Mutating a minibinder against a halobacterial cupin domain

The starting design was a 73-residue, mostly helical minibinder that lay against the strands and nearby loops of a cupin type-1 domain-containing protein from Halobacteria.

Target: MATFSTPAIGGADGQAYRFLDTLAYVRVPGTATDGRLSVVDLRMREGHTTPMHVHEDADEAFHVLEGELTAHRPDGTNTVTAGESVVLPRGEPHAVVVESQARAVVSTTPAGFDEFVTAVGEPTDDETVPTEPPSEAAIGRVEELGPEHGISIRGPPPRP

Starting design: SSDFARELRERLAAAAGSDEDAEELAVDVFESIMEELRERGPDGKVVISSEAFMDFLEALEELIEEEREEEEQ

Predicted complex (target, then binder):
């Protein structure tokens, strides 16, 4: 049985980030894999949502450790719970809705999402899961920085 | 169902003691598996186990740490 801790890897060893309304840790920075893979550990409140968006150049997977989330895609939805993973291929729009407070580890191939998280997010000593929606400032940073990190917003969140 | 973590561990173990960078091999294997899942379409995208991924991740993190320690010598 694996004990999940946050190992000290990469340039922000053990550093928590407030990334939008999530608590994030970079577990494997892209620099450790020559830009080929990054892994980010996310803790998300019930009700956390993303807009419909595309990762232009990277395949993303959510590996769910606790709680439940739903991936919304043009072809339908996939609800995944602890023990399951969902792959979200590059070029395909998707959104994530967290149905119950969740922890997921997010892999991307190639890397780049790790840099987006640290660029948009803010380092924090508060390791509690945020309980409020993201600030307007954080949303603005996503809109400003998304394109240069290969992230294109394609529509509103699937849940009002 | 196939056990992603078992396959990865077996391939990493087979590479043990080789001249190849084990970290690079681990990433190669993961990339190949993700490409296969992408090509299978929606049905292949949900079936992988998060426990299998975490086993892979723990192995990869150990390899990265070992490389960093060797470089500090």
């Amino acid at each position: 049985m694996a004990t999940f801790s946050t190992p000290a890897i990469g340039g922000a060893d053990g550093q928590a980030y407030r990334f939008l309304d999530t608590l994030a840790y970079v577990r494997v920075p892209g620099t450790a894999t020559d830009g080929r893979l990054s892994v980010v550990d996310l803790r998300m409140r019930e009700g956390h949502t993303t807009p419909m968006h595309v990762h232009e150049d990277a395949d993303e997977a959510f590996h769910v450790l606790e709680g439940e989330l739903t991936a919304h895609r043009p072809d339908g939805t996939n609800t995944v719970t602890a023990g399951e993973s969902v792959v979200l291929p590059r070029g395909e729009p998707h959104a994530v809705v967290v149905e119950s407070q969740a922890r997921a580890v997010v892999s991307t191939t190639p890397a780049g999402f790790d840099e987006f998280v640290t660029a948009v997010g803010e380092p924090t000593d508060d390791e509690t899961v945020p309980t409020e929606p993201p600030s307007e400032a954080a949303i603005g940073r996503v809109e400003e920085l998304g394109p240069e990190h290969g992230i294109s917003i394609r529509g509103p969140p699937p849940r009002p | 169902s196939s056990d992603f973590a078992r396959e990865l561990r077996e391939r990493l173990a087979a590479a043990a003691g080789s001249d190849e960078d084990a970290e690079e091999l681990a990433v190669d294997v993961f990339e190949s598996i993700m490409e296969e899942l992408r090509e299978r379409g929606p049905d292949g995208k949900v079936v992988i186990s998060s426990e299998a991924f975490m086993d892979f991740l723990e192995a990869l993190e150990e390899l990265i740490e070992e490389e960093r320690e060797e470089e500090e010598q």

The binder's second helix formed salt bridges with target Arg36 and Asp59. Its third helix laid hydrophobic side chains on the target's strands and paired Glu61 with target Arg27, while the segment between the helices hydrogen-bonded to the backbone of target Ser85. All structures and outcomes here were computed by prediction, and none was measured in an experiment. Each round mutated the working design, the best so far, and was compared with it.

The first round, Val27Ile + Ser49Pro, gave a predicted gain and became the working design. The binder shifted: Ile27 kept only target Arg36 of the valine's three neighbours, and binder Glu24 replaced Asp28 and Glu31 as that arginine's salt-bridge partner. Pro49 only grazed the target, so the gain may have reflected the new seating.

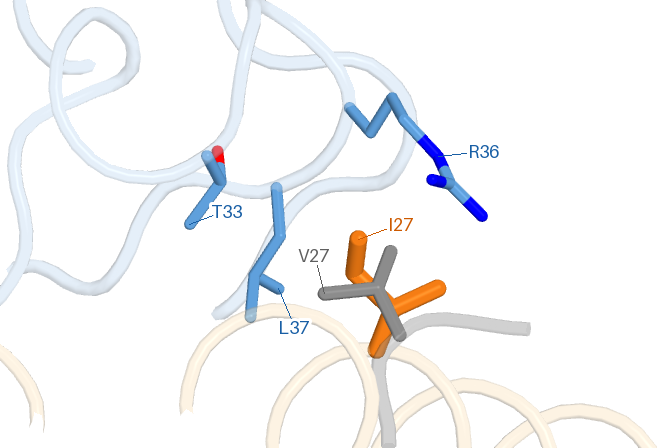
Val27Ile beside target Thr33, Arg36 and Leu37, with the old side chain in gray, the new in orange and the target's residues in blue. In every panel, a dashed line is a polar contact in that particular model; only those that persist from model to model count as bonds in the text.

Arg38Asn + Gly44Ser + Leu57Ala + Arg68Phe was predicted to diminish binding sharply. No reliable pose emerged. Arg38 had paired with target Asp59, and Leu57 had covered target Arg27, Val39 and Val105, so losing both a charge and hydrophobic bulk was a plausible cause.

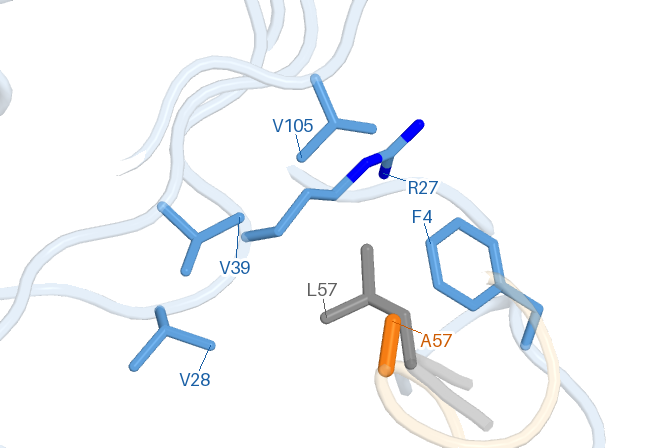
Leu57Ala with target Arg27, Val39 and Val105.

Glu23Tyr + Glu62Ser brought a large predicted loss. Glu23 had rested on target Thr33, whereas the tyrosine only brushed it, and position 62 made no lasting contact either way. Binder Leu37 lost its packing on target Ser85 and Val86, hinting at a disturbance farther away.

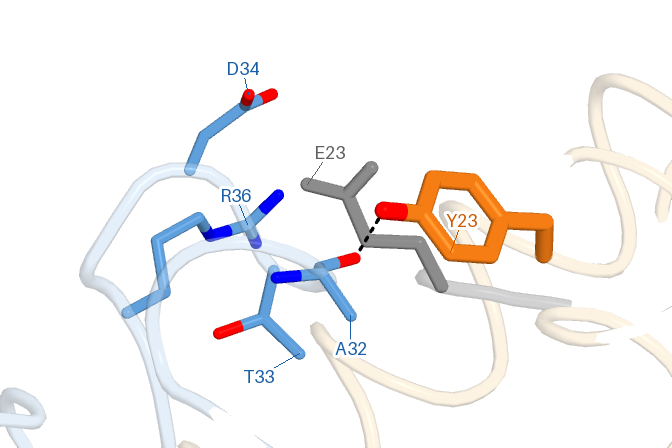
Glu23Tyr near target Ala32, Thr33 and Asp34.

With Glu31Arg + Phe53Gln + Glu61Gln + Ile64Glu, predicted affinity fell steeply. The binder could not be placed with confidence. Polar side chains had replaced Phe53, which packed on target His63 and Val105, and Ile64, which packed on target Val28. The charge pairing Glu61 with target Arg27 was also gone, and any of these changes could have mattered.

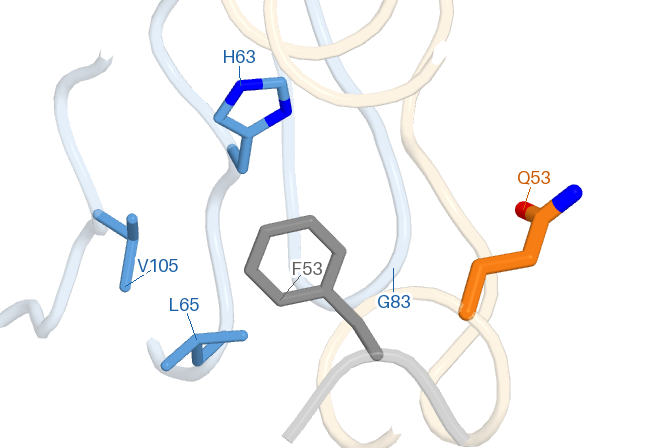
Phe53Gln, with the variant laid onto the earlier pose, near target His63, Leu65 and Val105.

Glu23Leu + Met34Ile + Val46Met + Ser50Asn was predicted to boost binding and was carried forward. Ile34 added target Ser107 to the methionine's contacts with Asp59, Ala61 and Thr109. Asn50 kept the serine's bonds to the target backbone and added one to target His63, as suits an amide that both donates and accepts hydrogen bonds. Leu23 removed a negative charge near target Asp34, and Met46 preserved the backbone bond to target Ser85. Their separate contributions were unknown.

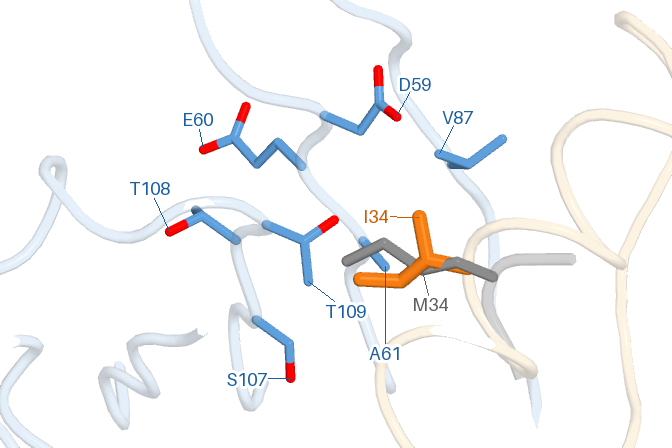
Met34Ile among target Asp59, Ala61, Ser107 and Thr109.

Lys45Gln + Glu61Phe was predicted to be very harmful. Gln45, in the binder's short strand, still made hydrogen bonds but gave up the salt bridge to target Glu84 and the packing on target Val80. Phe61 touched target Ile9 instead of pairing with Arg27. The new contacts apparently could not replace two charge pairs.

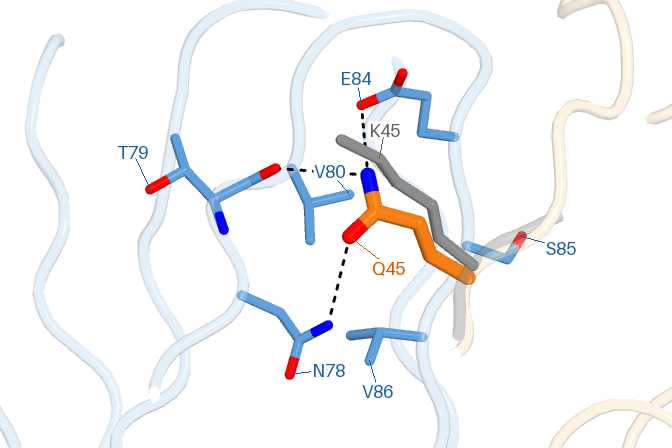
Lys45Gln beside target Asn78, Val80 and Glu84.

Predicted affinity rose with Leu63Ala + Ile64Val, which joined the working design. Position 63 had no persistent contact, and the smaller Val64 kept target Ala32 while releasing Val28. These local changes did not explain the gain, although elsewhere binder Gly44 acquired a backbone hydrogen bond to target Val87.

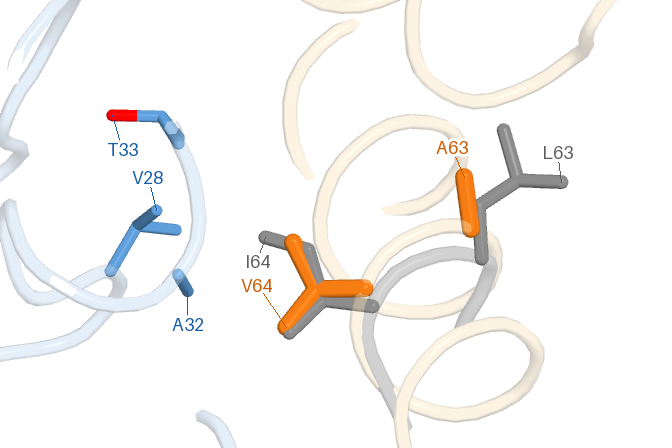
Leu63Ala + Ile64Val near target Val28, Ala32 and Thr33.

Gly44Leu + Ile48Ser produced a heavy predicted loss. Both positions kept their backbone bonds and even added contacts, Leu44 with target Arg73, Val87 and Pro89, and Ser48 with target Glu84 and Ser85. The loop may have needed glycine's backbone freedom, or position 48 a hydrophobic side chain.

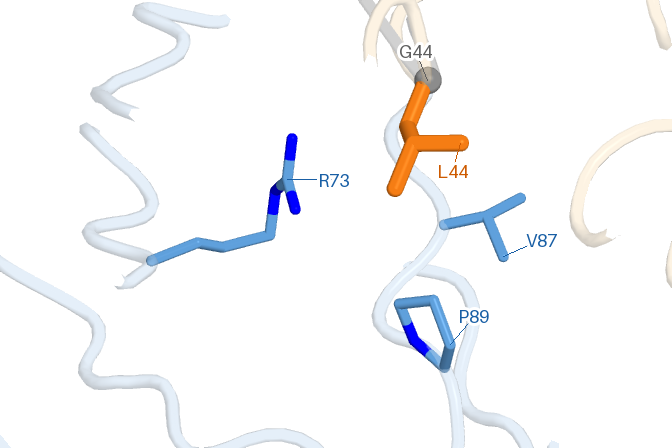
Gly44Leu with target Arg73, Val87 and Pro89.

Next came Gly44Trp + Pro49His + Glu65Met + Arg68Phe, predicted to weaken binding greatly. Trp44 lost the backbone bond to target Val87, and His49 and Met65 made little or no contact. Phe68 did reach target Ile9, but the result again suggested a loop poorly suited to bulk at position 44.

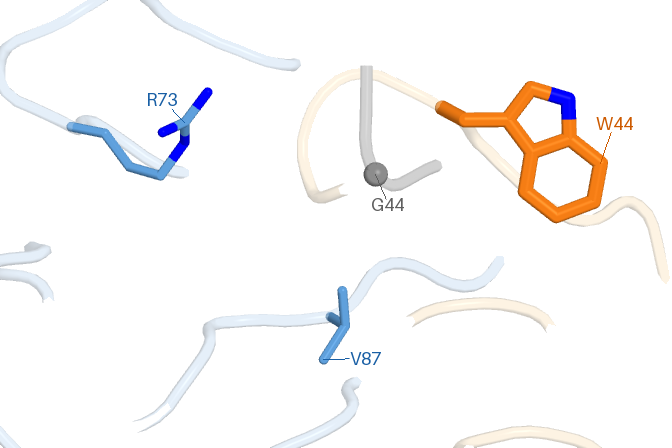
Gly44Trp beside target Arg73 and Val87.

For Leu37Tyr + Val47Ala + Ile48Val + Arg68Pro, the predicted loss was large. Leu37 had spanned target Ser85, Val86 and Val87, while the bigger tyrosine kept only Val87. Ala47 changed little and Val48 added packing on target His63. Pro68 lay off the interface but could have disrupted its helix.

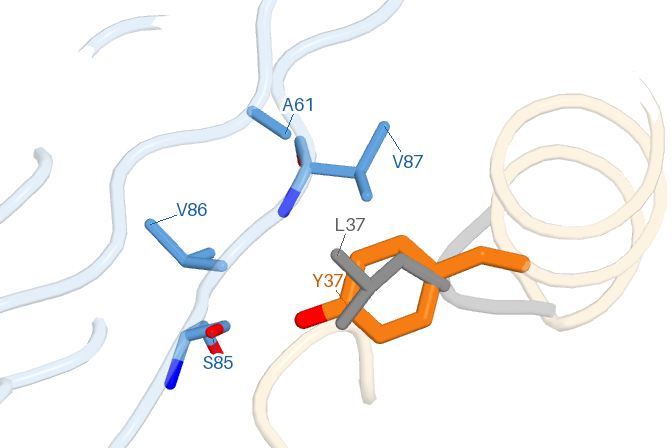
Leu37Tyr against target Ser85, Val86 and Val87.

Asp43Gly + Glu67Lys was predicted to be harmless, with no gain to carry forward. Gly43 made a backbone hydrogen bond to target Asn78, but binder Gly41 lost one to target Arg73, perhaps an even trade. Position 67 stayed clear of the target.

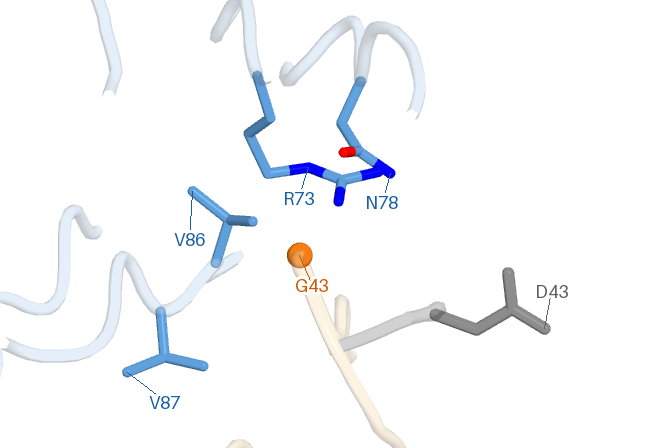
Asp43Gly, with the old binder laid onto the new pose, near target Arg73 and Asn78.

Leu25Tyr + Leu37Ile lowered predicted affinity. Tyr25 made no stable contact, and Ile37 touched the same three target residues as leucine. Binder Ile34 slipped off target Ser107, so branching closer to the backbone at position 37 may have altered the helix's fit.

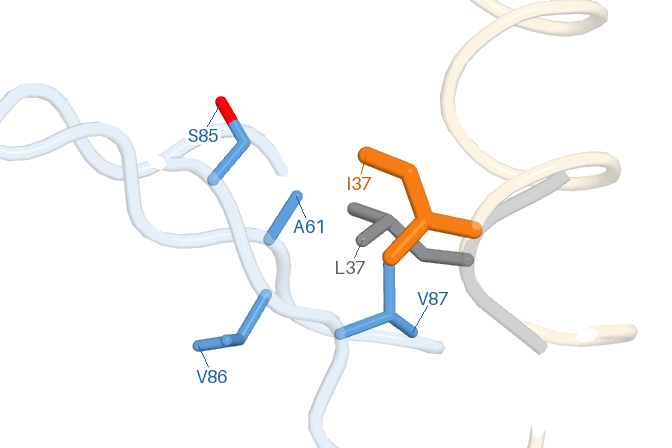
Leu37Ile with target Ser85, Val86 and Val87.

Glu24Ala + Glu67Lys left predicted binding about the same and was not kept. Alanine abolished a salt bridge to target Arg36, which was probably dispensable because binder Glu31 still paired with that arginine. Lys67 again made no lasting contact.

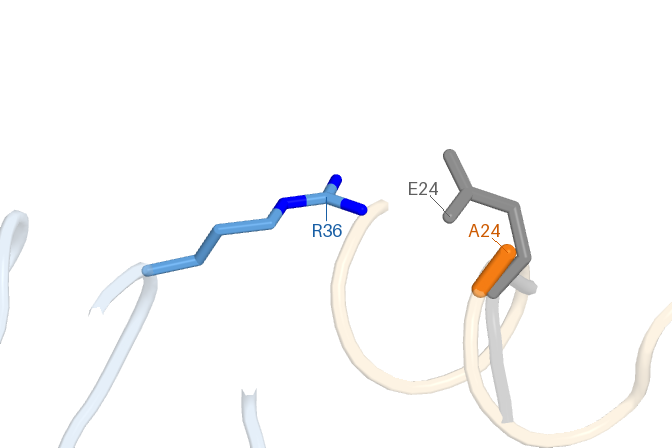
Glu24Ala near target Arg36.

Glu24Tyr + Arg38His + Val47Pro + Leu60Val was predicted to diminish binding severely. Tyr24 lost the bridge to target Arg36, as alanine had without harm. Likelier causes were His38, which reduced the salt bridge with target Asp59 to a hydrogen bond, and the shorter Val60, which hardly reached target Val28. Pro47 may also have strained the binder's strand.

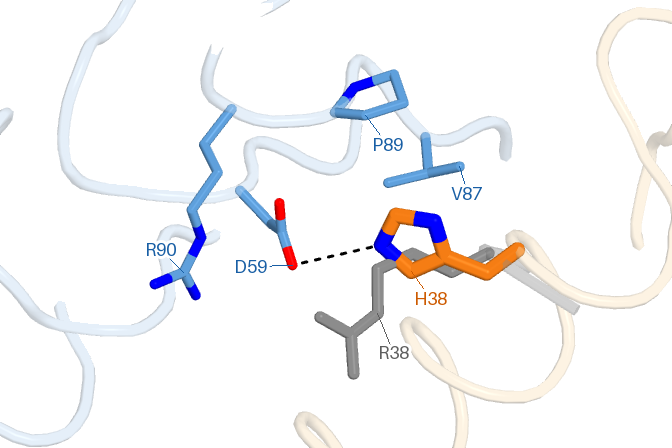
Arg38His beside target Asp59 and Pro89.

Asp43Gly + Ala52Met made no appreciable predicted difference and was set aside. Gly43 again bonded to target Asn78, while binder Gly41 and Pro42 lost contacts. Met52, like the alanine before it, did not engage the target.

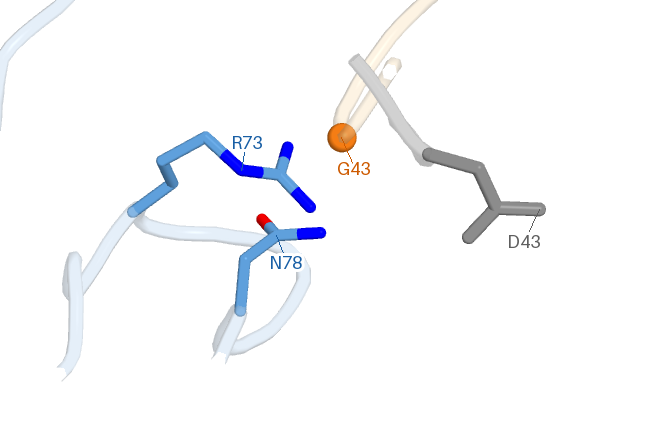
Asp43Gly with target Arg73 and Asn78.

Predicted affinity held steady with Glu24Asp + Ile48Leu + Glu58Lys + Arg68Lys, so the working design stood. Asp24 retained the bridge to target Arg36. Leu48 kept its backbone bond to target Gly83 and added packing on target His63, without evident benefit. Both lysines lay outside the interface.

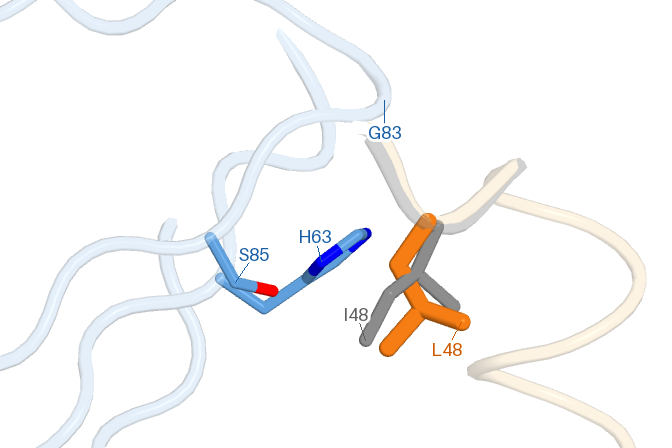
Ile48Leu near target His63, Gly83 and Ser85.

Met54Phe + Glu72Arg was predicted to be neutral and was not adopted. Phenylalanine packed on target Leu65 as methionine had, suggesting that either hydrophobic shape suited this spot. Position 72 remained out of contact.

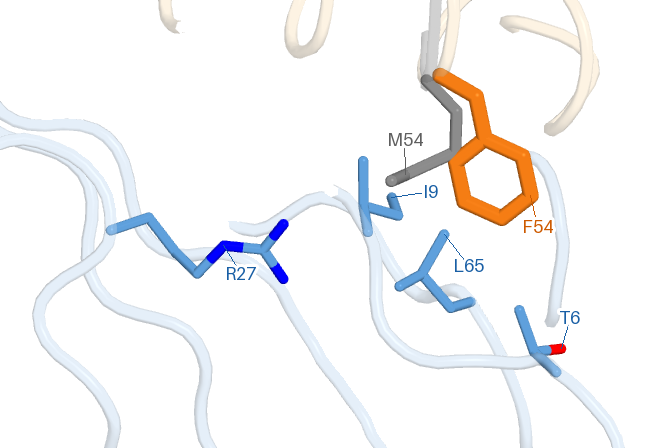
Met54Phe beside target Leu65.

Val47Leu + Glu61Pro led to a major predicted loss. Leu47 gained packing on target Gly83, but Pro61 had only a backbone hydrogen bond to target Arg27 in place of the salt bridge, and the binder moved. Losing that charge, or putting proline inside a helix, could explain the result.

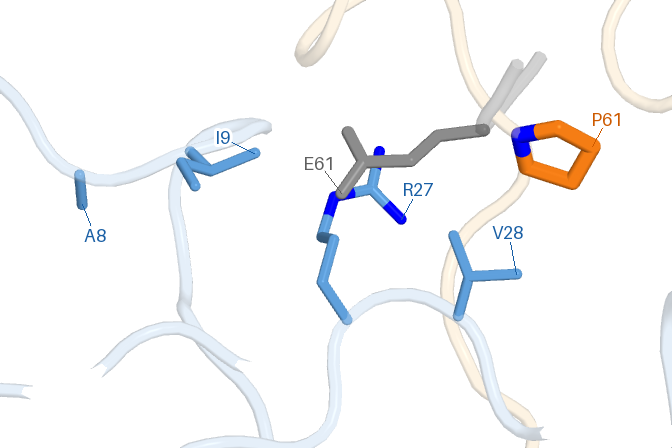
Glu61Pro near target Ile9, Arg27 and Val28.

The best design overall was the one from the seventh round, carrying Glu23Leu + Val27Ile + Met34Ile + Val46Met + Ser49Pro + Ser50Asn + Leu63Ala + Ile64Val. It showed a large predicted gain over the start and a confidently modelled interface.

Final design: SSDFARELRERLAAAAGSDEDALELAIDVFESIIEELRERGPDGKMVIPNEAFMDFLEALEEAVEEEREEEEQ

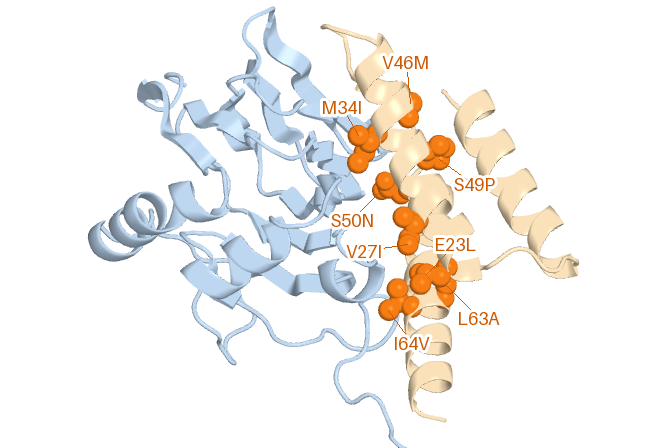
The final complex, with the target in pale blue, the binder in pale orange and side chains that differ from the start as orange spheres.

Although no mutation was tested alone, the predictions favored hydrophobic side chains along both contacting helices: Ile34 against target Ala61, Ser107 and Thr109, Leu37 across target residues 85 to 87, Phe53 on target His63 and Val105, Leu57 on target Val39, and Leu60 on target Val28. Around these, they favored Arg38 opposite target Asp59, Glu61 opposite target Arg27, and an acidic partner for target Arg36. Between the helices they favored Gly44, Lys45, backbone bonds to target Gly83, Ser85 and Val87, and Asn50 reaching target His63.

Binder positions 24, 43, 54 and 67 tolerated some substitutions. The changes to avoid, each seen only in variants with predicted losses, were replacing Gly44 or Leu37, removing the charge at 38, 45 or 61, shrinking the hydrophobic residues at 53, 57 or 60, and placing proline within the third helix.